Changes to an antibody Fv against a Sphingomonadales ABM domain-containing protein

The target is an ABM domain-containing protein from Sphingomonadales: MAKIVISAQIDLDPAQREEALKKGKVHIDAALAQPGCIAYDWSADGNDPARVNVFEEWESEEALAAHFAGQAYAGMRDHIGTFGLTNAVSRKYRVDAEGPVYNAEGVATEAFD

The starting Fv, with its heavy chain (HC) and light chain (LC) each numbered sequentially, is: VH: QVQLQESGPGLVKPSETLSLTCTVSGFSDNFYDIHWVRQAPGKGLEWLGVILFTGITQYNTPFTSRLTISVDTSKNQFSLKLSSVTAADTAVYYCARTDETAFGHWGQGTLVTVSS VL: EIVLTQSPDFQSVTPKEKVTITCRASQSVLSFLHWYQQKPDQSPKLLIKHATTLESGIPSRFSGSGSGTDFTLTINSLEAEDAATYYCQQSLLYPETFGQGTKLEIK

The two are predicted to dock like this:
């Protein structure tokens, strides 16, 4: 079963973004507790005051499907919708290979293996 | 403002199918889940199931063989069917919409009595 | 299935007093615990979502606390209109469940 990675960008009311992220913690904690959740990161963009960057990593398509049918997803969906949501773009990636960016010598490499 | 209203027959004979409709209005979007909850007279609240906005359903374990929850999106109407009813199914039936998974919006409820 | 046990089942209380109702979950529900008020012949009404968040329009004398397995609903200075049955409910895992209810009456 292939790991799934999600990258998303969300624009909220800049005046409300900080509160949205703080109050969204209950839903983030629930997602992280779901089986197969490796990462569930919601971060304020350092340069665009409206932007939230989202990164997710799931062990499998089955884990992601359970997330979309579960309460953490439902709760965050409802939550974010109340903070001036103006844009949401997301993409998912099925992973065929993964590896460290830096090799044993500490040198960055684009090669896998 | 979101409004929910249950409707259907108030009296159902044993062994027949209880059939209710929840009409939902005041939507600003299509991304909401509808739950069904019942309350026998003088008793507590019992969760029956949900239909997610994707159409996927989840049913409470005792009802998996008898319960069907469905939606007609063209009419914003949600249906509950409970087959093979007995007197134990006499209750007030509610539909509810969630707000961050909590039940923020409830219908008024409709009493269904199962009696010969 | 997650069992929610409320305490007490019933309490007769005097106006202006502080009332505390507890809800204990059989396993952690994180903060996915909500409180409802139900008056006779009425639908339940959401008071507090996610353990501590007071719903819009609910008087500030109501508050909630707790996480994990132990939760508390508090009414600071009870009013006559608060006579009702109170339920906790968890929404973390299916099947969703309610506590058995706590009935408050005015002396």

All structures and outcomes here come from computation, and none reflects a measured affinity.

The first mutant, HC Phe31Leu with HC Glu100Asp, scores far below the starting design, which remains the template. HC Glu100, in CDR-H3, hydrogen bonds to target His27 and His79, and its backbone bonds to target Asp78. HC Phe31 only grazes target Arg77 and Asp78. Aspartate keeps the charge but is one carbon shorter, so it may not reach the histidines. That is an inference, since the mutant has no reliable predicted pose.

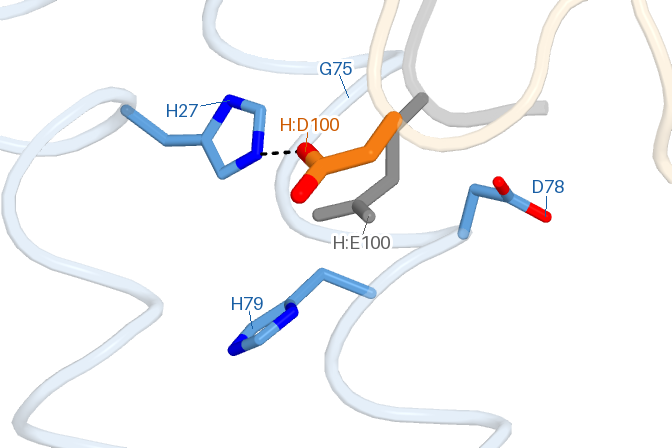
HC Glu100Asp is shown with the old side chain in gray, the new one in orange, and target His27, Gly75, Asp78 and His79 in blue. The close-ups each come from a single predicted structure, whose polar contacts are dashed; the discussion ignores those that don't recur across predictions.

Pairing HC Glu100Thr with LC Leu30His is predicted to be very harmful. The model cannot place this Fv with confidence. Threonine has neither the charge nor the length of glutamate, and histidine puts a polar ring where LC Leu30, in CDR-L1, rests on target Ala30.

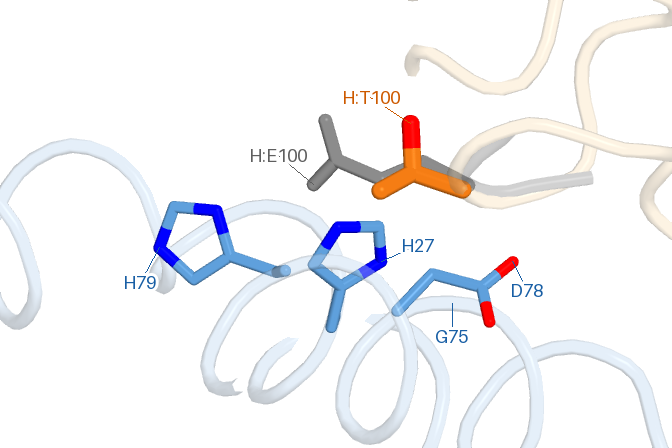
HC Glu100Thr is laid onto the template's pose beside target His27, Asp78 and His79.

HC Asp33Tyr plus LC Leu30Phe scores far below the template. HC Asp33, in CDR-H1, forms a salt bridge with target Arg77, which a neutral tyrosine cannot reproduce. Phenylalanine also adds bulk next to target Ala30. No dependable pose emerges, and either change could be responsible.

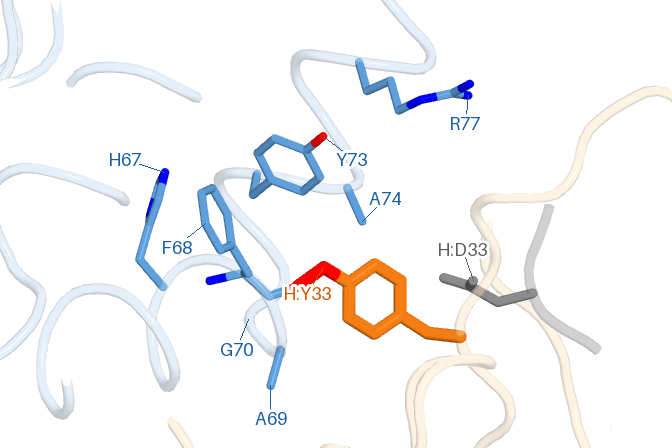
HC Asp33Tyr appears with nearby target residues, including Ala69, Tyr73 and Arg77.

Together, HC Phe53Ile, HC Glu100Leu and LC Ser91His are predicted to be strongly deleterious. In the template, HC Phe53 lies against target Tyr73 and Arg77, and the LC Ser91 backbone bonds to target Gln71. The new contacts are uncertain, but a leucine side chain at HC 100 cannot hydrogen bond to the target histidines, making it a plausible culprit.

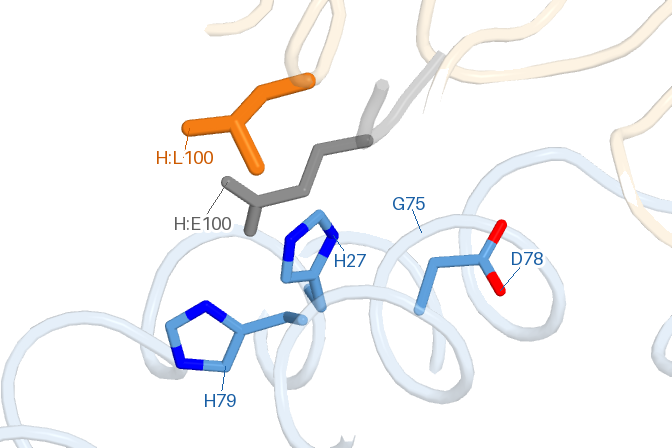
HC Glu100Leu is drawn with target His27, Gly75, Asp78 and His79.

With HC Glu100Leu, LC Phe32Tyr and LC Glu96Ser, the Fv is much less likely to bind, by the model. LC Phe32 normally sits against target His27, Ala30 and Gln71, while LC Glu96 hydrogen bonds to that same glutamine. Removing both glutamates may weaken the polar anchoring of both chains, though there is no trustworthy pose to check.

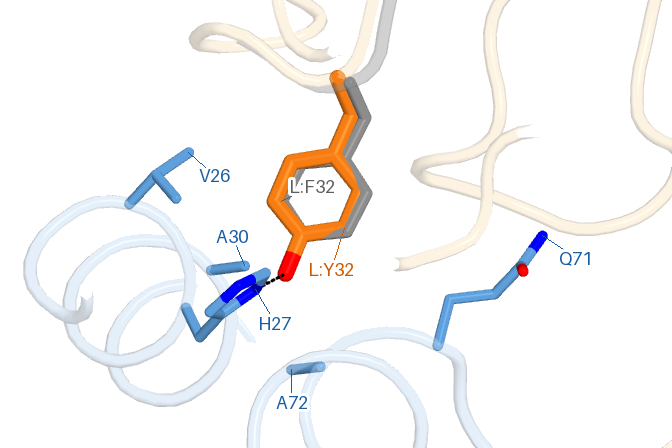
LC Phe32Tyr is seen near target Val26, His27, Ala30 and Gln71.

A mutant carrying HC Phe53Leu, HC Glu100Asp and LC Glu96Tyr falls far below the template. It removes the ring beside target Tyr73, shortens the acid facing the target histidines, and gives target Gln71 a bulky neighbor. The model finds no convincing way to dock it.

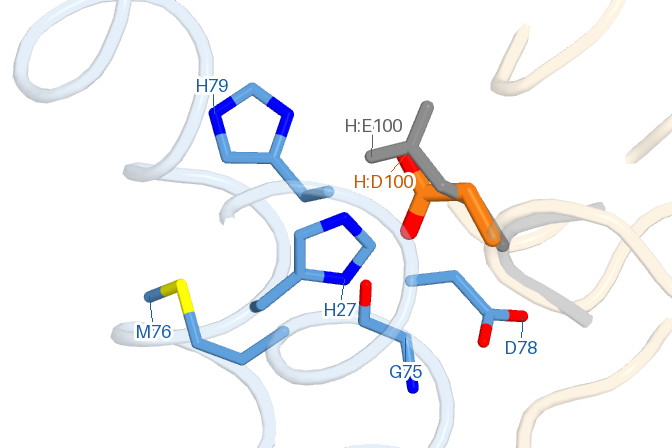
HC Glu100Asp is overlaid on the template's pose near target His27, Asp78 and His79.

Using just HC Glu100Asp and LC Glu96Tyr is also predicted to be very harmful. The pose is still unresolved with HC Phe53 intact, so these two changes to hydrogen-bonding residues suffice for a large loss. Their separate shares are unknown.

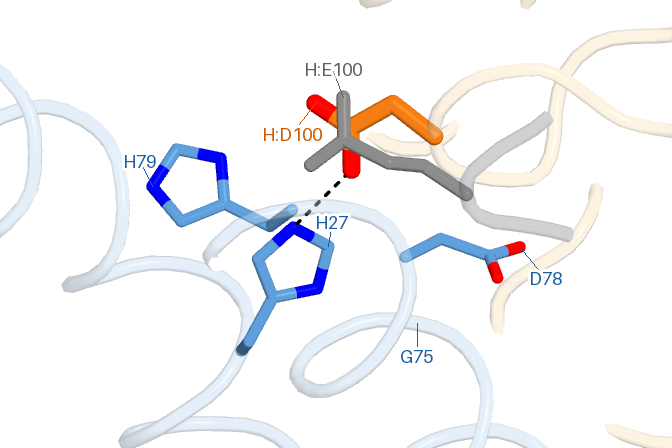
Target His27, Gly75, Asp78 and His79 surround HC Glu100Asp.

HC Asp99Asn with LC Phe32Leu is predicted to be beneficial, and this mutant becomes the template. HC 99 only brushes target Asp78 before and after, but removing its charge may ease repulsion between the acids. LC Leu32 settles against target Val26, giving up the ring's contacts with target His27, Ala30 and Gln71. Meanwhile LC Leu30 gains contact with target Asp29, and LC Leu92 with target Ala30. The smaller side chain may let the LC loops fit this helix more closely, although neither change is tested alone.

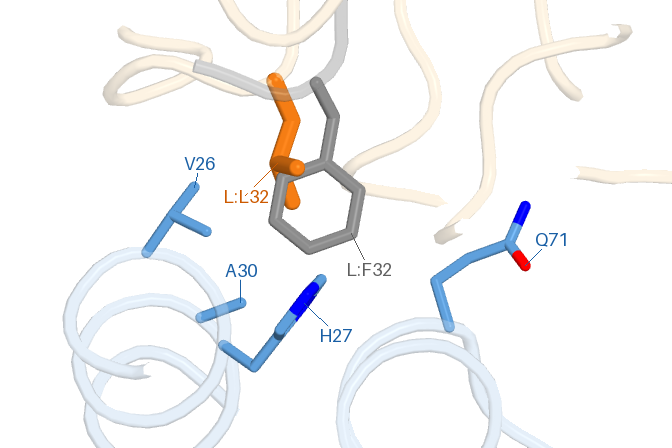
LC Phe32Leu is shown beside target Val26, His27, Ala30 and Gln71.

Adding HC Phe53Tyr, HC Gln58Met and HC Glu100His makes binding far less likely, by the model. The changes add a hydroxyl near target Tyr73 and Arg77, replace an amide that skims target Ala69, and swap the acid bonded to target His27 for another histidine. Losing the acid is a reasonable suspect, but the pose is too uncertain to say more.

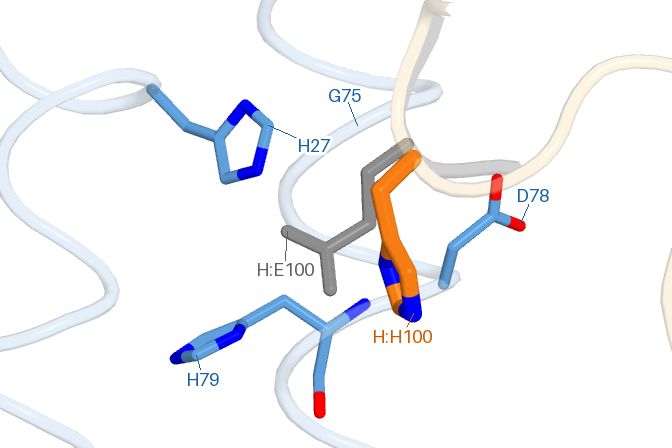
HC Glu100His is placed on the template's pose with target His27, Asp78 and His79.

HC Tyr32Ser, HC Asn99Arg and HC Glu100Asn together score far below the template. HC 32 makes no lasting contact either way, and HC Arg99 still only brushes target Asp78. HC Asn100 hydrogen bonds to target His27 and His79 and keeps the backbone bond to target Asp78, but no longer packs against it. LC Tyr94 loses its bond to the target Ala69 backbone, although it and HC Ile56 gain some packing. Hydrogen bonds at HC 100 may therefore be insufficient without glutamate's combination of charge and length.

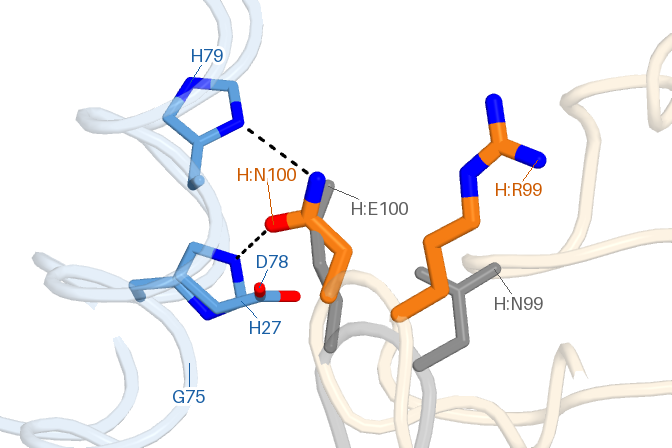
HC Glu100Asn and HC Asn99Arg appear with target His27, Asp78 and His79.

The combination of HC Tyr32Trp, HC Leu52Phe and LC His50Gln is predicted to be highly deleterious. HC Trp32 finds no steady partner, and HC Phe52 touches target Ala69 as leucine does. LC Gln50 largely gives up the histidine's packing against target Val26, and HC Phe53 loses target Arg77. These losses may outweigh a new contact between HC Ile56 and target Ala69.

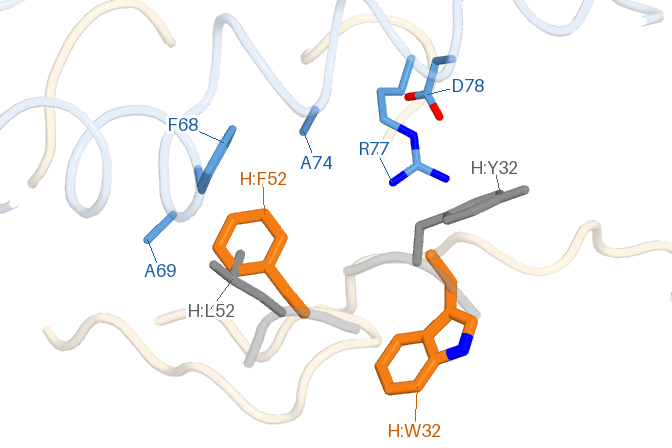
HC Leu52Phe and HC Tyr32Trp are drawn near target Phe68, Ala69, Arg77 and Asp78.

The set HC Phe31Leu, HC Phe53Ile and LC Leu93Asp scores above the template and replaces it. Neither HC 31 nor LC 93 holds a steady contact before or after. In CDR-H2, HC Ile53 keeps target Arg77 but leaves target Tyr73, and HC Ile56 picks up target Ala69. The LC Ser91 backbone bond to target Gln71 disappears. These contacts do not clearly explain the gain, but HC 53 evidently need not be aromatic. Note that HC Phe53Ile also appears in an earlier losing mutant, so a poor group result does not condemn every member.

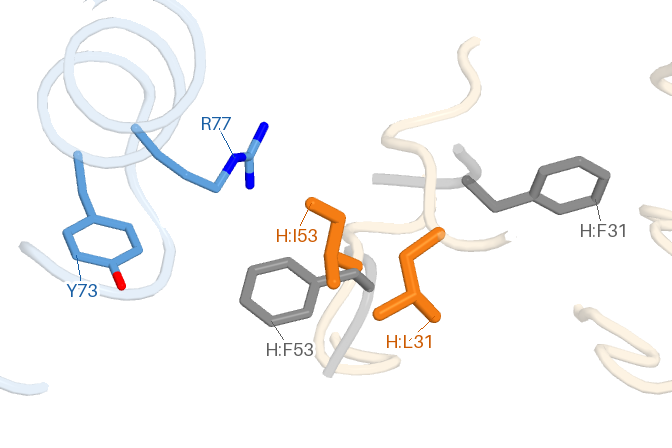
HC Phe53Ile and HC Phe31Leu are shown with target Tyr73 and Arg77.

HC Asp33Trp, LC His50Asn and LC Tyr94Ser are jointly predicted to do great harm. Tryptophan cannot keep the salt bridge to target Arg77. The LC changes remove a ring that rests on target Val26 and a tyrosine that bonds to target Gln71 and the target Ala69 backbone. With all these sites disturbed, no reliable pose remains.

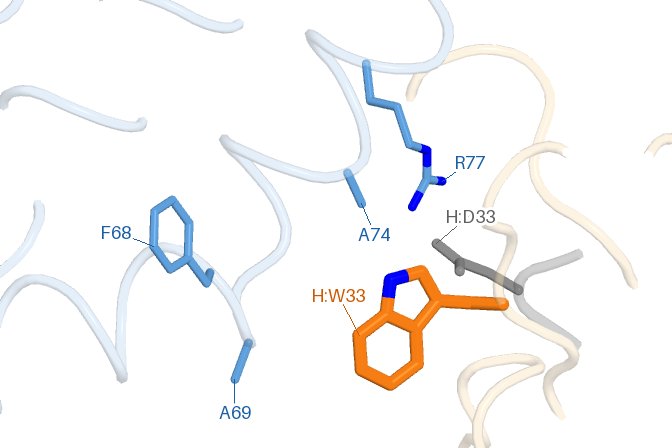
HC Asp33Trp is superimposed on the template's pose beside target Phe68, Ala69, Ala74 and Arg77.

LC Leu30Arg with LC Ser91Ala lands far below the template. Leucine packs against target Asp29 and Ala30, whereas arginine only skims target Asp29, Leu32 and Ala33 and forms no salt bridge. LC Ala91 makes a backbone bond to target Gln71, but LC Tyr94 loses its own bond there. Packing gained elsewhere apparently does not compensate.

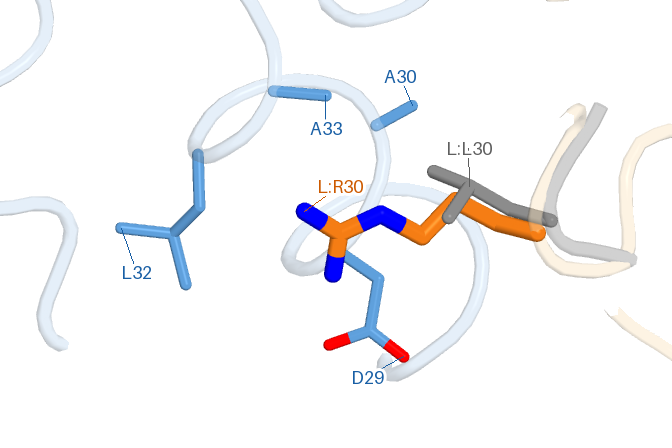
LC Leu30Arg is seen with target Asp29, Ala30, Leu32 and Ala33.

After HC Asp33Pro, HC Leu52Phe and HC Ile53Leu, the model rates binding as much less likely. HC Phe52 stays on target Ala69, but HC 33 and HC 53 both let go of target Arg77, and LC Tyr94 loses its bond to target Gln71. A new bond from the HC Leu31 backbone to that arginine, plus HC Tyr32 packing against target Asp78, seems a poor substitute for the salt bridge.

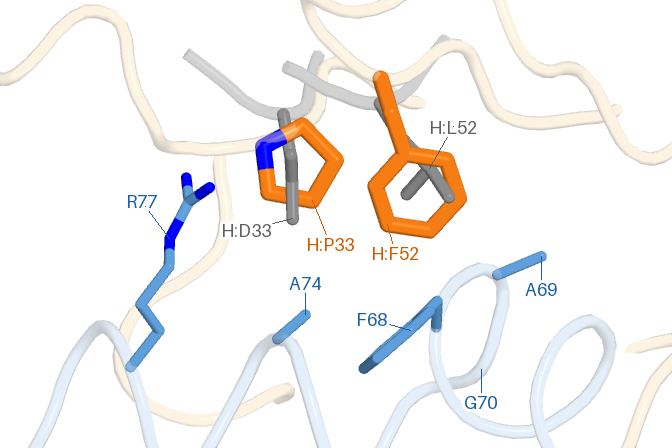
HC Leu52Phe and HC Asp33Pro appear near target Ala69, Ala74 and Arg77.

HC Asp29Ile, HC Thr98Ser and LC Glu96Asp are predicted to be helpful as a group, and all enter the template. HC 29 has no steady contact, and HC 98 stays at the edge of target Asp78. In CDR-L3, LC Asp96 hydrogen bonds to target Gln71, which the glutamate only grazes in the preceding template. HC Gln58 gains a bond to the target Ala69 backbone and HC Glu100 packs against target His27, while LC Tyr94 gives up its bonds to target Ala69 and Gln71. The shorter acid may fit better here, but its effect is not isolated.

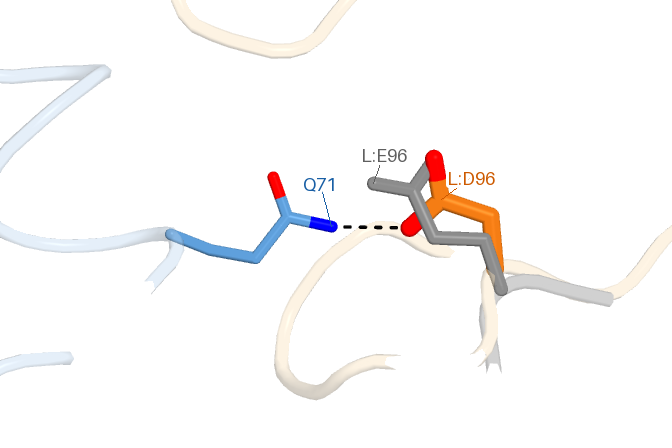
LC Glu96Asp is drawn next to target Gln71.

Introducing HC Glu100His, LC Ser31Thr and LC Asp93Leu is predicted to be strongly deleterious. HC His100 keeps the backbone bond to target Asp78, but loses target His27 and bonds to the backbone of target His79. The LC changes affect only glancing contacts with target Val26 and Gln71, so the broken link between the target histidines is the likelier cause.

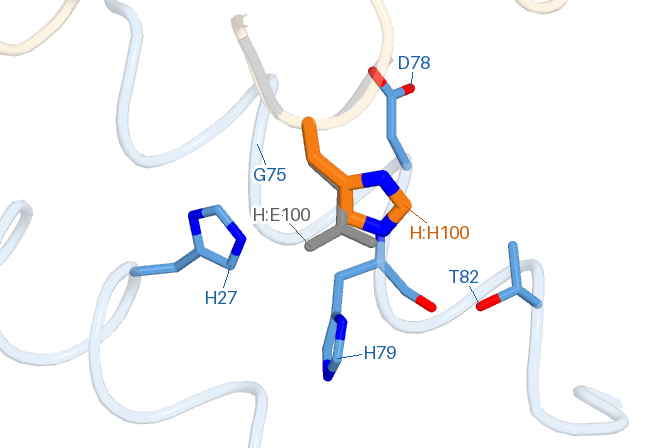
HC Glu100His is shown among target His27, Asp78, His79 and Thr82.

The mutant with HC Ile53Gln, HC Thr101Leu and LC Ser91Asp scores far below the template. HC Gln53 still lies against target Arg77, and HC Leu101 extends threonine's contact with target Gln71 to Ala74 and Gly75. LC Asp91 stays marginal to target Gln71, which gains bonds from the LC Asp93 and Tyr94 backbones. However, HC Gln58 loses its bond to target Ala69, and LC His50 leaves target Val26. Extra bulk or an unpaired charge might be costly, but the contacts give no clear answer.

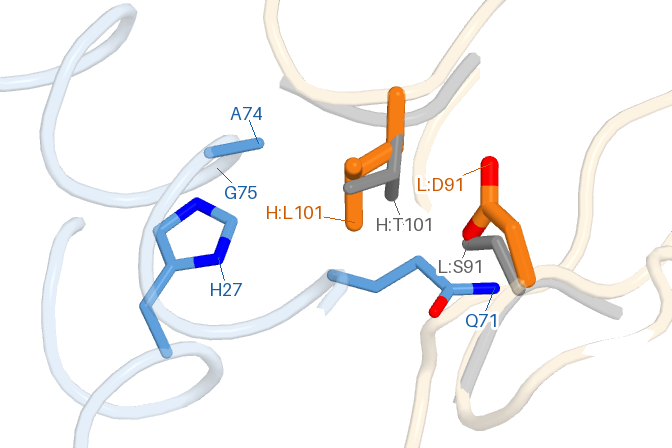
HC Thr101Leu and LC Ser91Asp appear with target His27, Gln71, Ala74 and Gly75.

The best design carries HC Asp29Ile, Phe31Leu, Phe53Ile, Thr98Ser and Asp99Asn, with LC Phe32Leu, Leu93Asp and Glu96Asp. It scores far above the start, and its interface is predicted with confidence.

Its sequence is: VH: QVQLQESGPGLVKPSETLSLTCTVSGFSINLYDIHWVRQAPGKGLEWLGVILITGITQYNTPFTSRLTISVDTSKNQFSLKLSSVTAADTAVYYCARSNETAFGHWGQGTLVTVSS VL: EIVLTQSPDFQSVTPKEKVTITCRASQSVLSLLHWYQQKPDQSPKLLIKHATTLESGIPSRFSGSGSGTDFTLTINSLEAEDAATYYCQQSLDYPDTFGQGTKLEIK

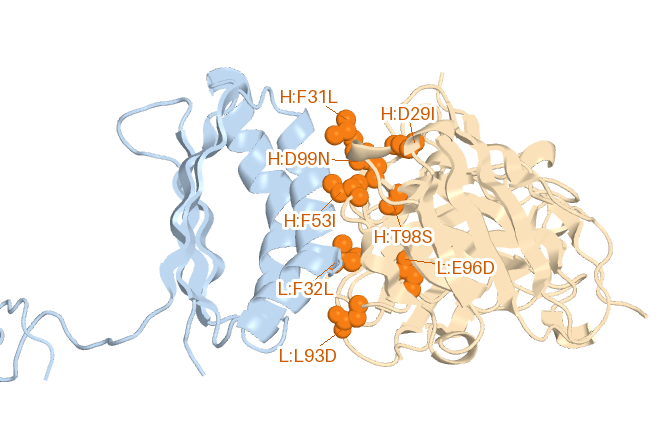
The whole final complex has the target in pale blue, the Fv in pale orange, and side chains that differ from the start as orange spheres.

For this target, the predictions favor two acidic anchors: glutamate at HC 100 for target His27 and His79, and aspartate at HC 33 for target Arg77. Every mutant replacing either fares far worse, even with aspartate at HC 100, although each also carries other changes.

Around those anchors, the model prefers medium-sized aliphatic side chains. Leucines at LC 30, 32 and 92, helped by LC His50, cover target Val26, Asp29 and Ala30. HC Leu52 and Ile56 meet target Ala69, and HC Ile53 lies against target Arg77. Target Gln71 takes a hydrogen bond from LC Asp96 and packing from HC Thr101 and LC Tyr94, while HC Gln58 bonds to the target Ala69 backbone.

The predictions argue against trading away either anchor and, more tentatively, against enlarging HC 52 or HC 101 or replacing LC Leu30, His50 or Ser91. Added contacts alone are a poor guide, since several mutants gain them and still score far below their template.